The target is a probable uroporphyrin-III C-methyltransferase.

Target sequence: MAKVGVRVKVKRIYWPRDPDDGPWVLVERLWPRGVRRGSVDLWMKEAAPSPELRKWFSHDPSKWEEFRTRYLEELSRNPAVEELLEIARRGNVTLVYSARDEEHNGAVVLREFLEKALEG

Starting nanobody, numbered sequentially along the chain: EVQLVESGGGLVQTGGSLRLSCTASGSLSNFIFTGWYRQVPGTQYELVAGIFLLGGTLYEDSVKGRFTISRDNAKNTLYLQMNSLKPEDTGMYYCAGIIARDADRSWGQGTQVTVSS

This is the structural model for those sequences.
Amino acid sequence: MAKVGVRVKVKRIYWPRDPDDGPWVLVERLWPRGVRRGSVDLWMKEAAPSPELRKWFSHDPSKWEEFRTRYLEELSRNPAVEELLEIARRGNVTLVYSARDEEHNGAVVLREFLEKALEG
Amino acid sequence: EVQLVESGGGLVQTGGSLRLSCTASGSLSNFIFTGWYRQVPGTQYELVAGIFLLGGTLYEDSVKGRFTISRDNAKNTLYLQMNSLKPEDTGMYYCAGIIARDADRSWGQGTQVTVSS
């Protein structure tokens, strides 16, 4: 029983930091406008959706289920995700995103992937 | 609490090399990420190079191909090999580590790198 109480959070990068957030991890390929370098603990852009998938999705909610499926497949083969899994095993971690759509973004999919991996 | 002590800074001419060392008072495996940061005058610290718990590395774009981060877990020491140094690499270099439960970094006192043109 390695990680009792470990939680993966998703939070918009522009909101305040909470004491139990743990490290703030940005998984986007471009640095968001208006964000200070020090407010993000880790920038792991190699775990972000591929440039092709991101361009295809273009934040279109009608494409959400296909985006989710394809990004989960990308994550299953991505070595950078192993580092993030190990971080999450050691304590709480917060995935931060810049998108205005709080329900349809890459961080939501990444949390789903990480939570399932931590269960099993 | 883990203390970090940097060494290896100095004055070097453009094109020269330096090797920075950072020795931890405890195990480096206590950190989820360890790295070298430099302070740009009048601004915040920027990550120069870092290494994750499993060995994956990160480099700031301007140093890729010139700097190499490594660690020796048996000696609790983090290294930065800096080659092909440029005047814009001048700055105070700090090593730091992140502990998973609190995102606060443990920082060393810094070592000065000065690259003359």

All structures and binding changes described here are computed predictions, not experimental observations.

## Candidate 1

How does F33L+L54F fare against the template, the best design so far and for now the starting nanobody? It is predicted to fare worse. The edits remove an aromatic ring from CDR1 and add one to CDR2. Neither design has a reliable position on the target, so contacts cannot explain the result, and both edits are dropped.

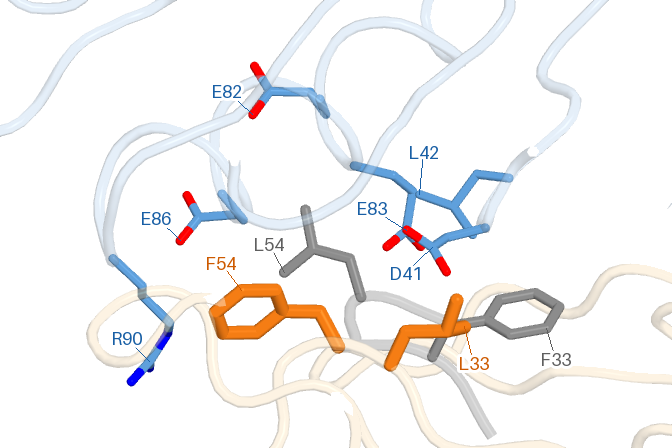
F33L+L54F with target D41, L42, E82, E83, E86 and R90, showing old side chains in gray, new ones in orange and target residues in blue. The close-ups each come from a single predicted structure, whose polar contacts are dashed; the text goes by what most predictions agree on, which may be fewer bonds.

## Candidate 2

Is binding enhanced by L54A? No, predicted binding is diminished. Alanine removes most of this CDR2 side chain's hydrophobic surface, but the binder's placement is too uncertain to tell whether that is the cause. L54 stays.

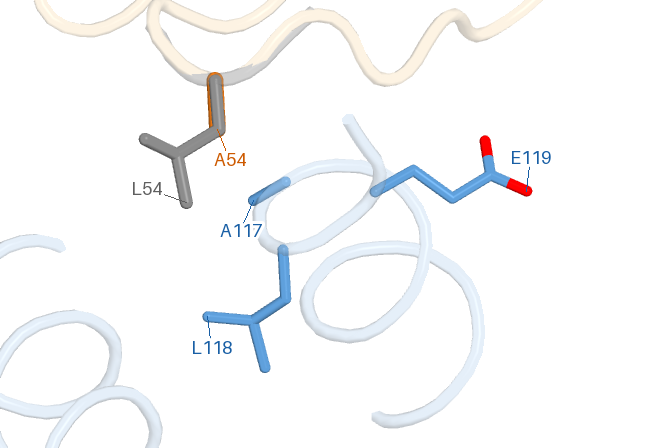
L54A with target A117, L118 and E119, the old binder overlaid on the new pose.

## Candidate 3

Is L54G+L58F favourable or unfavourable for binding? Unfavourable, by prediction. CDR2 loses a side chain at 54 and gains a ring at 58, without settling on a site. The two effects cannot be separated, and the template is unchanged.

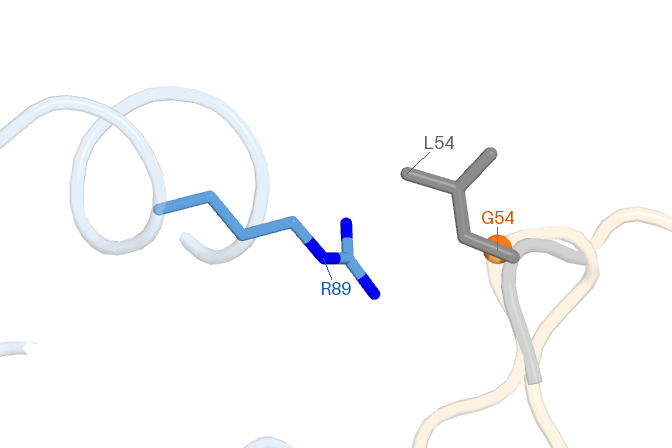
L54G with target R89, the old binder overlaid on the new pose.

## Candidate 4

Does A100D retain less affinity than the template? Yes, it is expected to retain less. The edit puts a negative charge in place of a methyl group in CDR3, with no trustworthy contacts to interpret. A100 is kept.

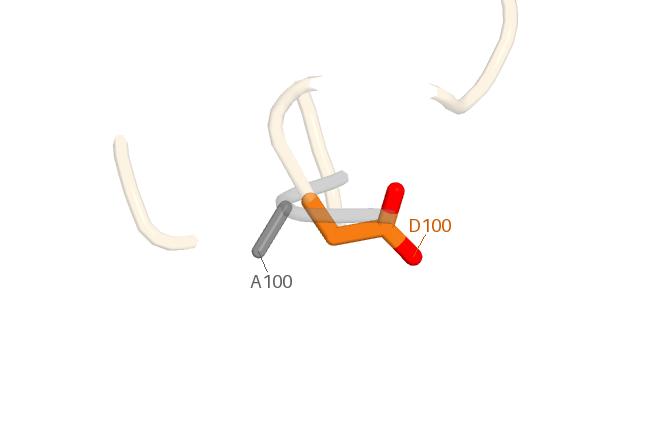
A100D, the old binder overlaid on the new pose, with no target residue near enough to draw.

## Candidate 5

Where does L53E+R105S land relative to the template? Below it in predicted binding. An acid enters CDR2 and a base leaves CDR3, making the binder more negative. Its placement remains unresolved, and neither edit is kept.

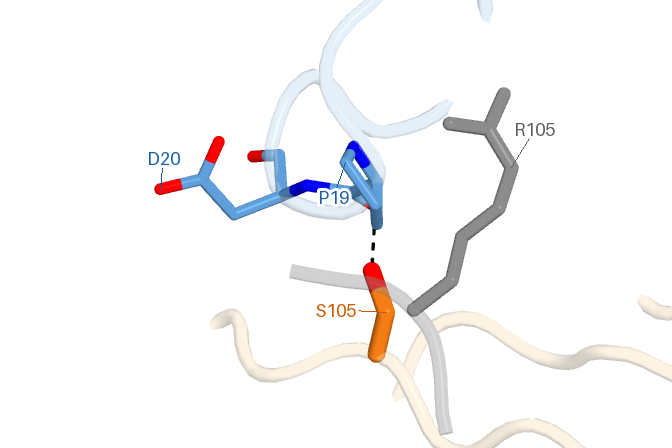
R105S with target P19 and D20, the old binder superimposed on the new pose.

## Candidate 6

What does I98L+R105K do to affinity? It lowers the computed affinity. Both CDR3 edits are conservative, preserving a hydrophobic side chain and a positive charge while altering their shapes. No dependable interface explains the loss, and the template stands.

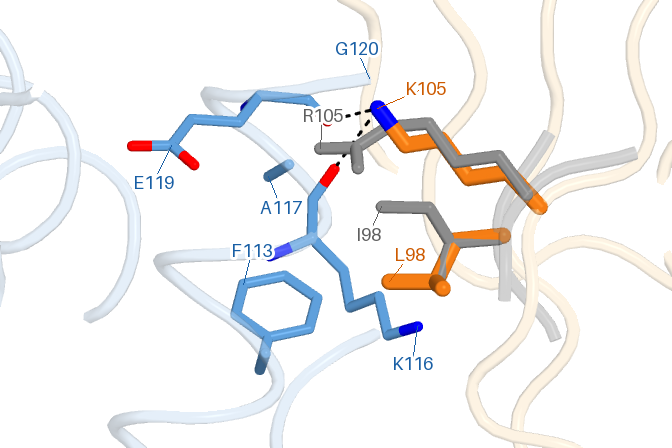
I98L+R105K with target F113, K116, A117, E119 and G120, the old binder superimposed on the new pose.

## Candidate 7

How does I32Q fare compared with the template? It fares worse in the prediction. A branched hydrophobic residue in CDR1 becomes a polar amide, but what either would touch is unclear at this stage. I32 remains.

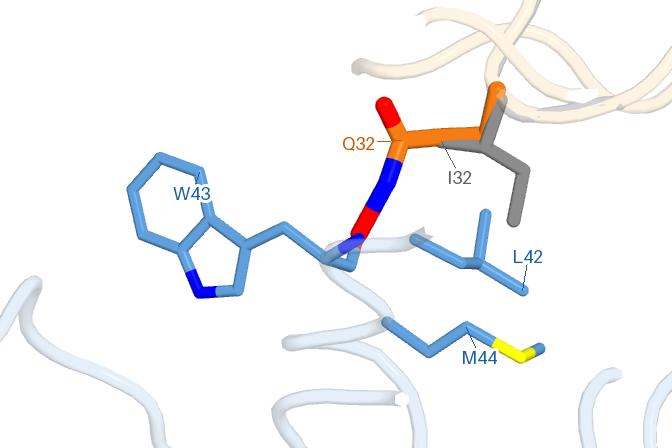
I32Q with target L42, W43 and M44, the old binder overlaid on the new pose.

## Candidate 8

Does L54F+R105G enhance binding? No, modelled binding is diminished. The ring at 54 in CDR2 now accompanies removal of an arginine side chain from CDR3, and the binder still finds no definite site. L54F has lost in both pairings, though neither isolates it. Both edits are discarded.

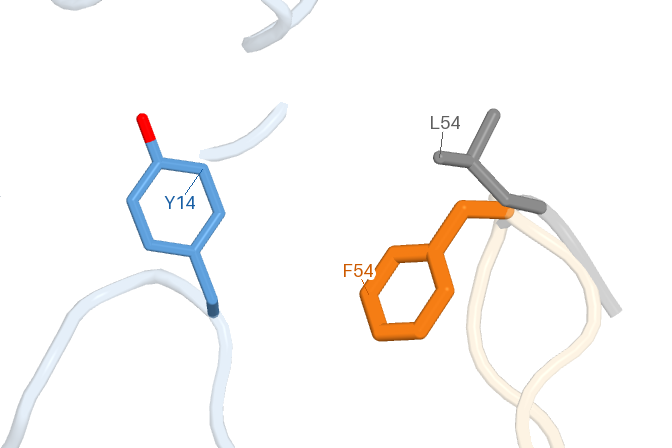
L54F with target Y14, the old binder overlaid on the new pose.

## Candidate 9

Is L53K favourable or unfavourable? It is predicted to be unfavourable. Candidates with either charge at this CDR2 position have now lost, which may reflect a preference for a hydrophobic residue. However, L53E came with another edit, and none of these poses is reliable. L53 stays.

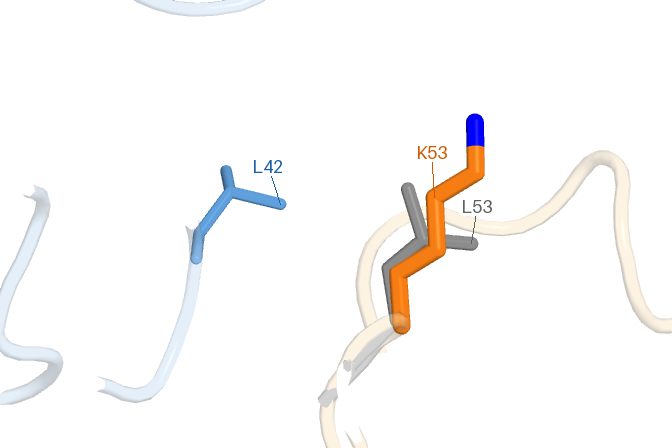
L53K with target L42, the old binder superimposed on the new pose.

## Candidate 10

Does A103V hold less affinity than the template? Yes, its predicted affinity is lower. Valine adds branched bulk to CDR3, perhaps where the loop has little room, although the uncertain placement cannot confirm this. The edit is dropped.

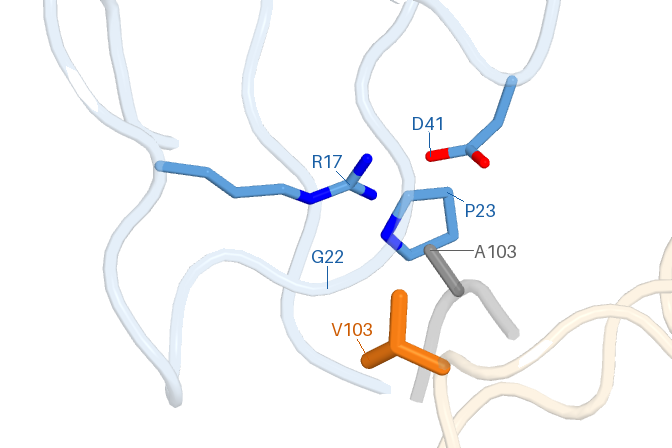
A103V with target R17, G22, P23 and D41.

## Candidate 11

Where does L58Q land relative to the template? Far above it in predicted binding. With leucine at this CDR2 position, the binder has no settled pose. With glutamine it adopts one, and Q58 hydrogen-bonds to the backbone of W43, in a target loop.

A leucine side chain offers nothing to an exposed polar backbone group, whereas an amide can donate or accept hydrogen bonds. This directional contact plausibly helps fix the binder's orientation. The L58Q design becomes the template.

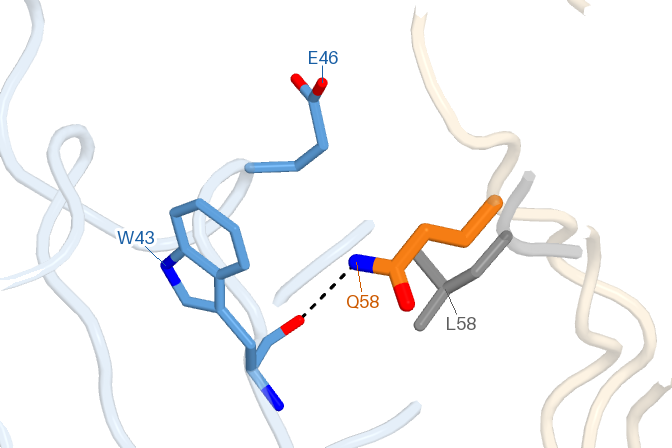
L58Q with target W43 and E46.

## Candidate 12

What does Q58T do to affinity? It lowers the predicted affinity sharply. The bond to the backbone of target W43 disappears and the binder sits differently, with T58 against target L85 and hydrogen-bonded to E86 and R89. Polarity alone seems insufficient: threonine is probably too short to reach where glutamine does. Q58 is retained.

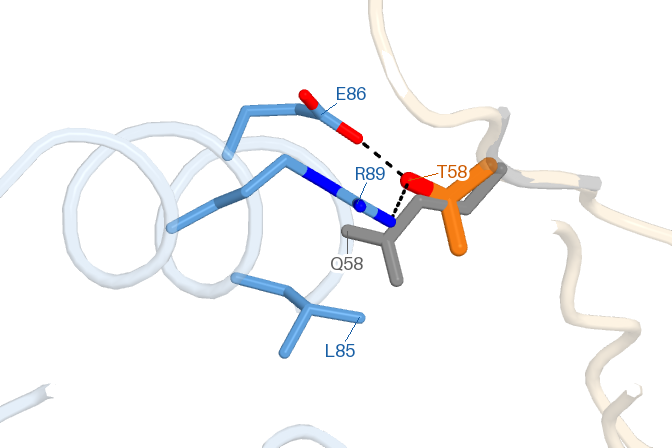
Q58T with target L85, E86 and R89, the old binder overlaid on the new pose.

## Candidate 13

How does A103G fare against the template? It is predicted to fare better. In CDR3, A103 only grazes target loop residues R17, G22, P23 and D41, and glycine still brushes all but R17. Elsewhere, binder F52 gains contact with target L42.

Together with the loss for valine, this suggests that less bulk or more backbone freedom at 103 lets the binder seat itself better. A103G joins the template.

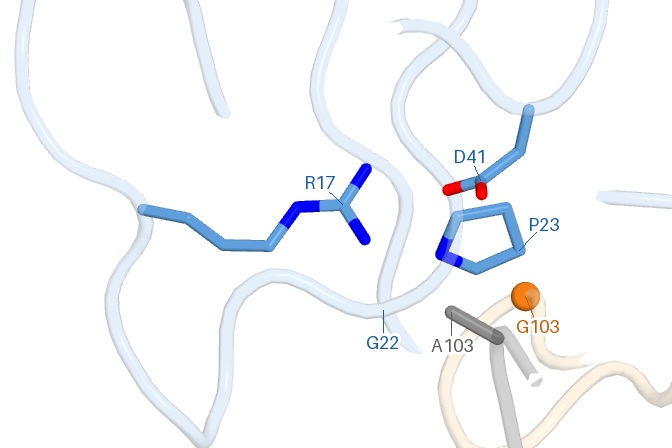
A103G with target R17, G22, P23 and D41.

## Candidate 14

Is binding enhanced by F52L+L53I? Yes, predicted binding is enhanced. In CDR2, L52 rests against target L42, M44 and E83, as phenylalanine did. I53 keeps leucine's contacts with target E86 and R90, and its backbone gains a hydrogen bond to E83. Binder I98, meanwhile, loses contact with target L42.

The smaller residue at 52 and the shifted branch at 53 may fit the loop more neatly against the target helix. Neither edit can be credited alone, and both are carried forward.

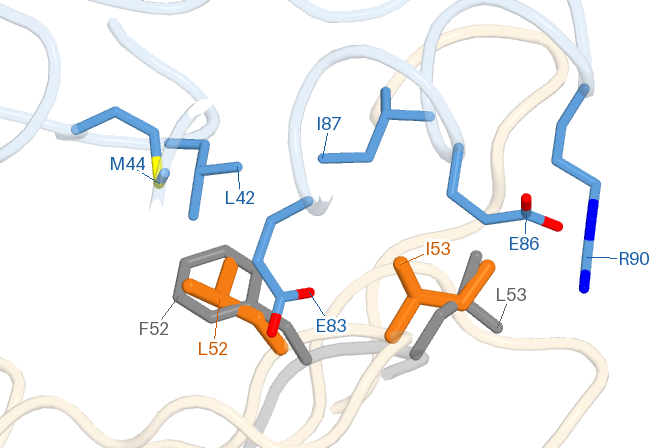
F52L+L53I with target L42, M44, E83, E86, I87 and R90.

## Candidate 15

Is L54T favourable or unfavourable for binding? Strongly unfavourable, by prediction. L54 in CDR2 lies across target helix residues E82, E83 and E86. Threonine preserves the backbone hydrogen bond to E83, adds a side-chain bond to it and still contacts E86, but no longer reaches E82.

Glutamates have nonpolar carbons behind their charged tips, and covering these with leucine may be worth more than an extra hydrogen bond that competes with water. The template keeps L54.

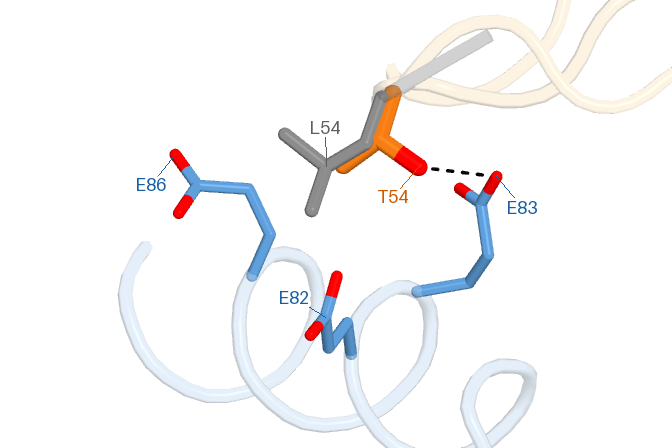
L54T with target E82, E83 and E86.

## Candidate 16

Does F33Q retain less affinity than the template? No, it is expected to hold more. Both the old and new CDR1 side chains lean on target L42, so the contact changes lie elsewhere: binder I53 now meets target I87, and binder I98 regains target L42. Replacing a rigid ring with a slimmer, flexible chain may let the neighbouring loops close in. F33Q enters the template.

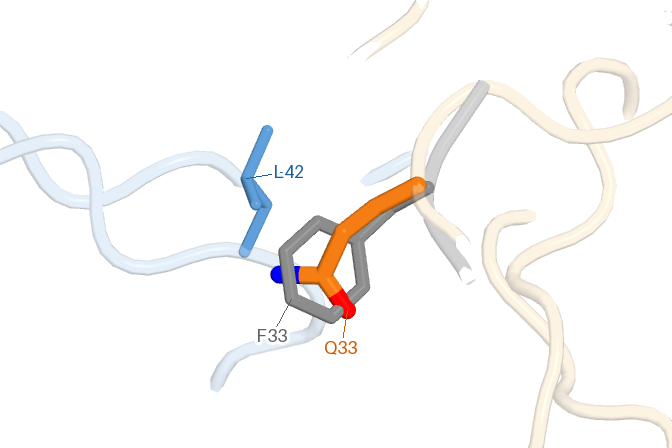
F33Q with target L42.

## Candidate 17

Where does D102G land relative to the template? Below it in modelled binding. D102 in CDR3 makes only glancing contact with target R17, G22, P23 and D41. Glycine no longer touches D41, and binder I53 loses target I87.

Such light contacts at 102 do not readily explain the drop. The aspartate may instead help hold the loop in shape, and it is kept.

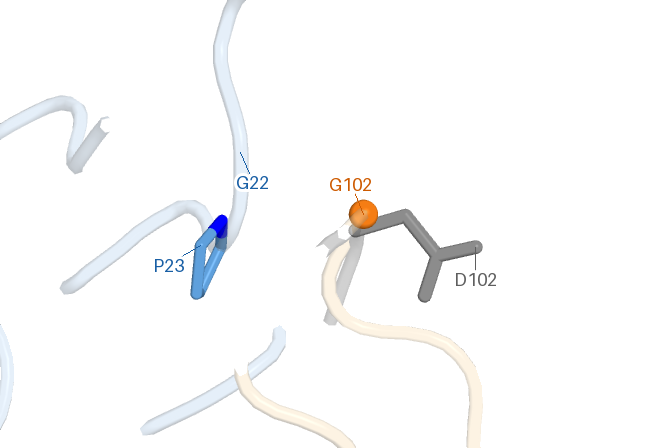
D102G with target G22 and P23.

## Candidate 18

What does G55K do to affinity? It lowers the predicted affinity. The backbone hydrogen bond from this CDR2 position to target E83 survives, but binder I53 and I98 part from target I87 and L42, respectively. Lysine forms no salt bridge despite the acidic helix nearby. Glycine probably allows a turn that lysine accommodates less well, and G55 stays.

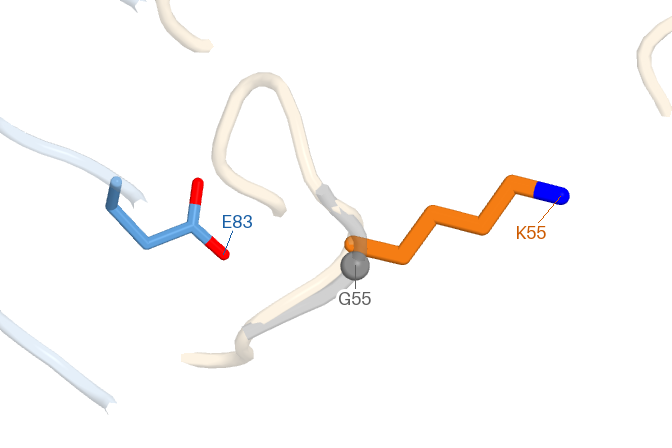
G55K with target E83.

## The resulting design

Which design comes out best overall? Candidate 16, which carries F33Q+F52L+L53I+L58Q+A103G. It is predicted to bind far better than the starting nanobody, with a confidently modelled interface.

Final sequence: EVQLVESGGGLVQTGGSLRLSCTASGSLSNFIQTGWYRQVPGTQYELVAGILILGGTQYEDSVKGRFTISRDNAKNTLYLQMNSLKPEDTGMYYCAGIIARDGDRSWGQGTQVTVSS

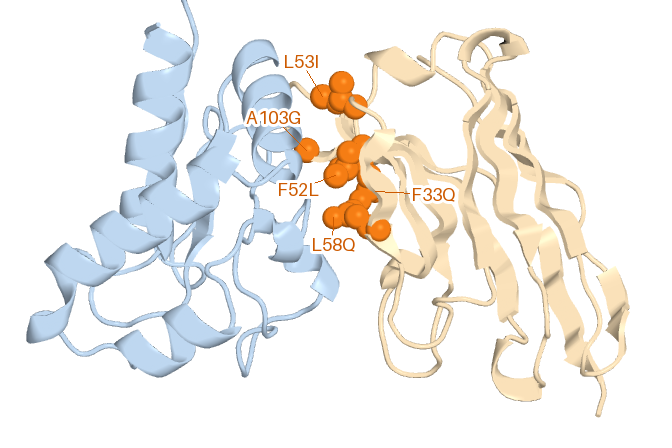
The whole final complex, with the target in pale blue, the binder in pale orange and side chains that differ from the start as orange spheres.

## What the target wants

Which features do the predictions favour? They favour an interface carried mainly by CDR2, spanning the target's D41–M44 loop and the helix bearing E82 to R90. On the loop side, binder position 58 calls for a long polar side chain. Q58 brings the one large gain, and in the final model it hydrogen-bonds to target E46 as well as the W43 backbone. Binder L52, Q33 and I98 gather around target L42, where the preferred designs use aliphatic or flexible side chains in place of the rings at 33 and 52.

Along the helix, the predictions favour aliphatic side chains even though the surface is charged. Binder I53 covers target E86, I87 and R90, and binder L54 covers E82, E83 and E86, while the binder backbone from 53 to 56 hydrogen-bonds to E83. Around this core, binder I32 contacts target P23 and I87, binder A100 and the S29 backbone engage target R90, and binder R105 bonds to the backbone of target D41. Glycine is preferred at binder positions 55 and 103.

What do they argue against? The clearest predicted penalties come from threonine at binder position 54 or 58, despite the new hydrogen bonds it makes. Lysine at 55 and glycine at 102 also cost predicted binding. With less structural support, the predictions also discourage glutamine at 32, lysine at 53, alanine at 54, aspartate at 100 and added bulk at 103.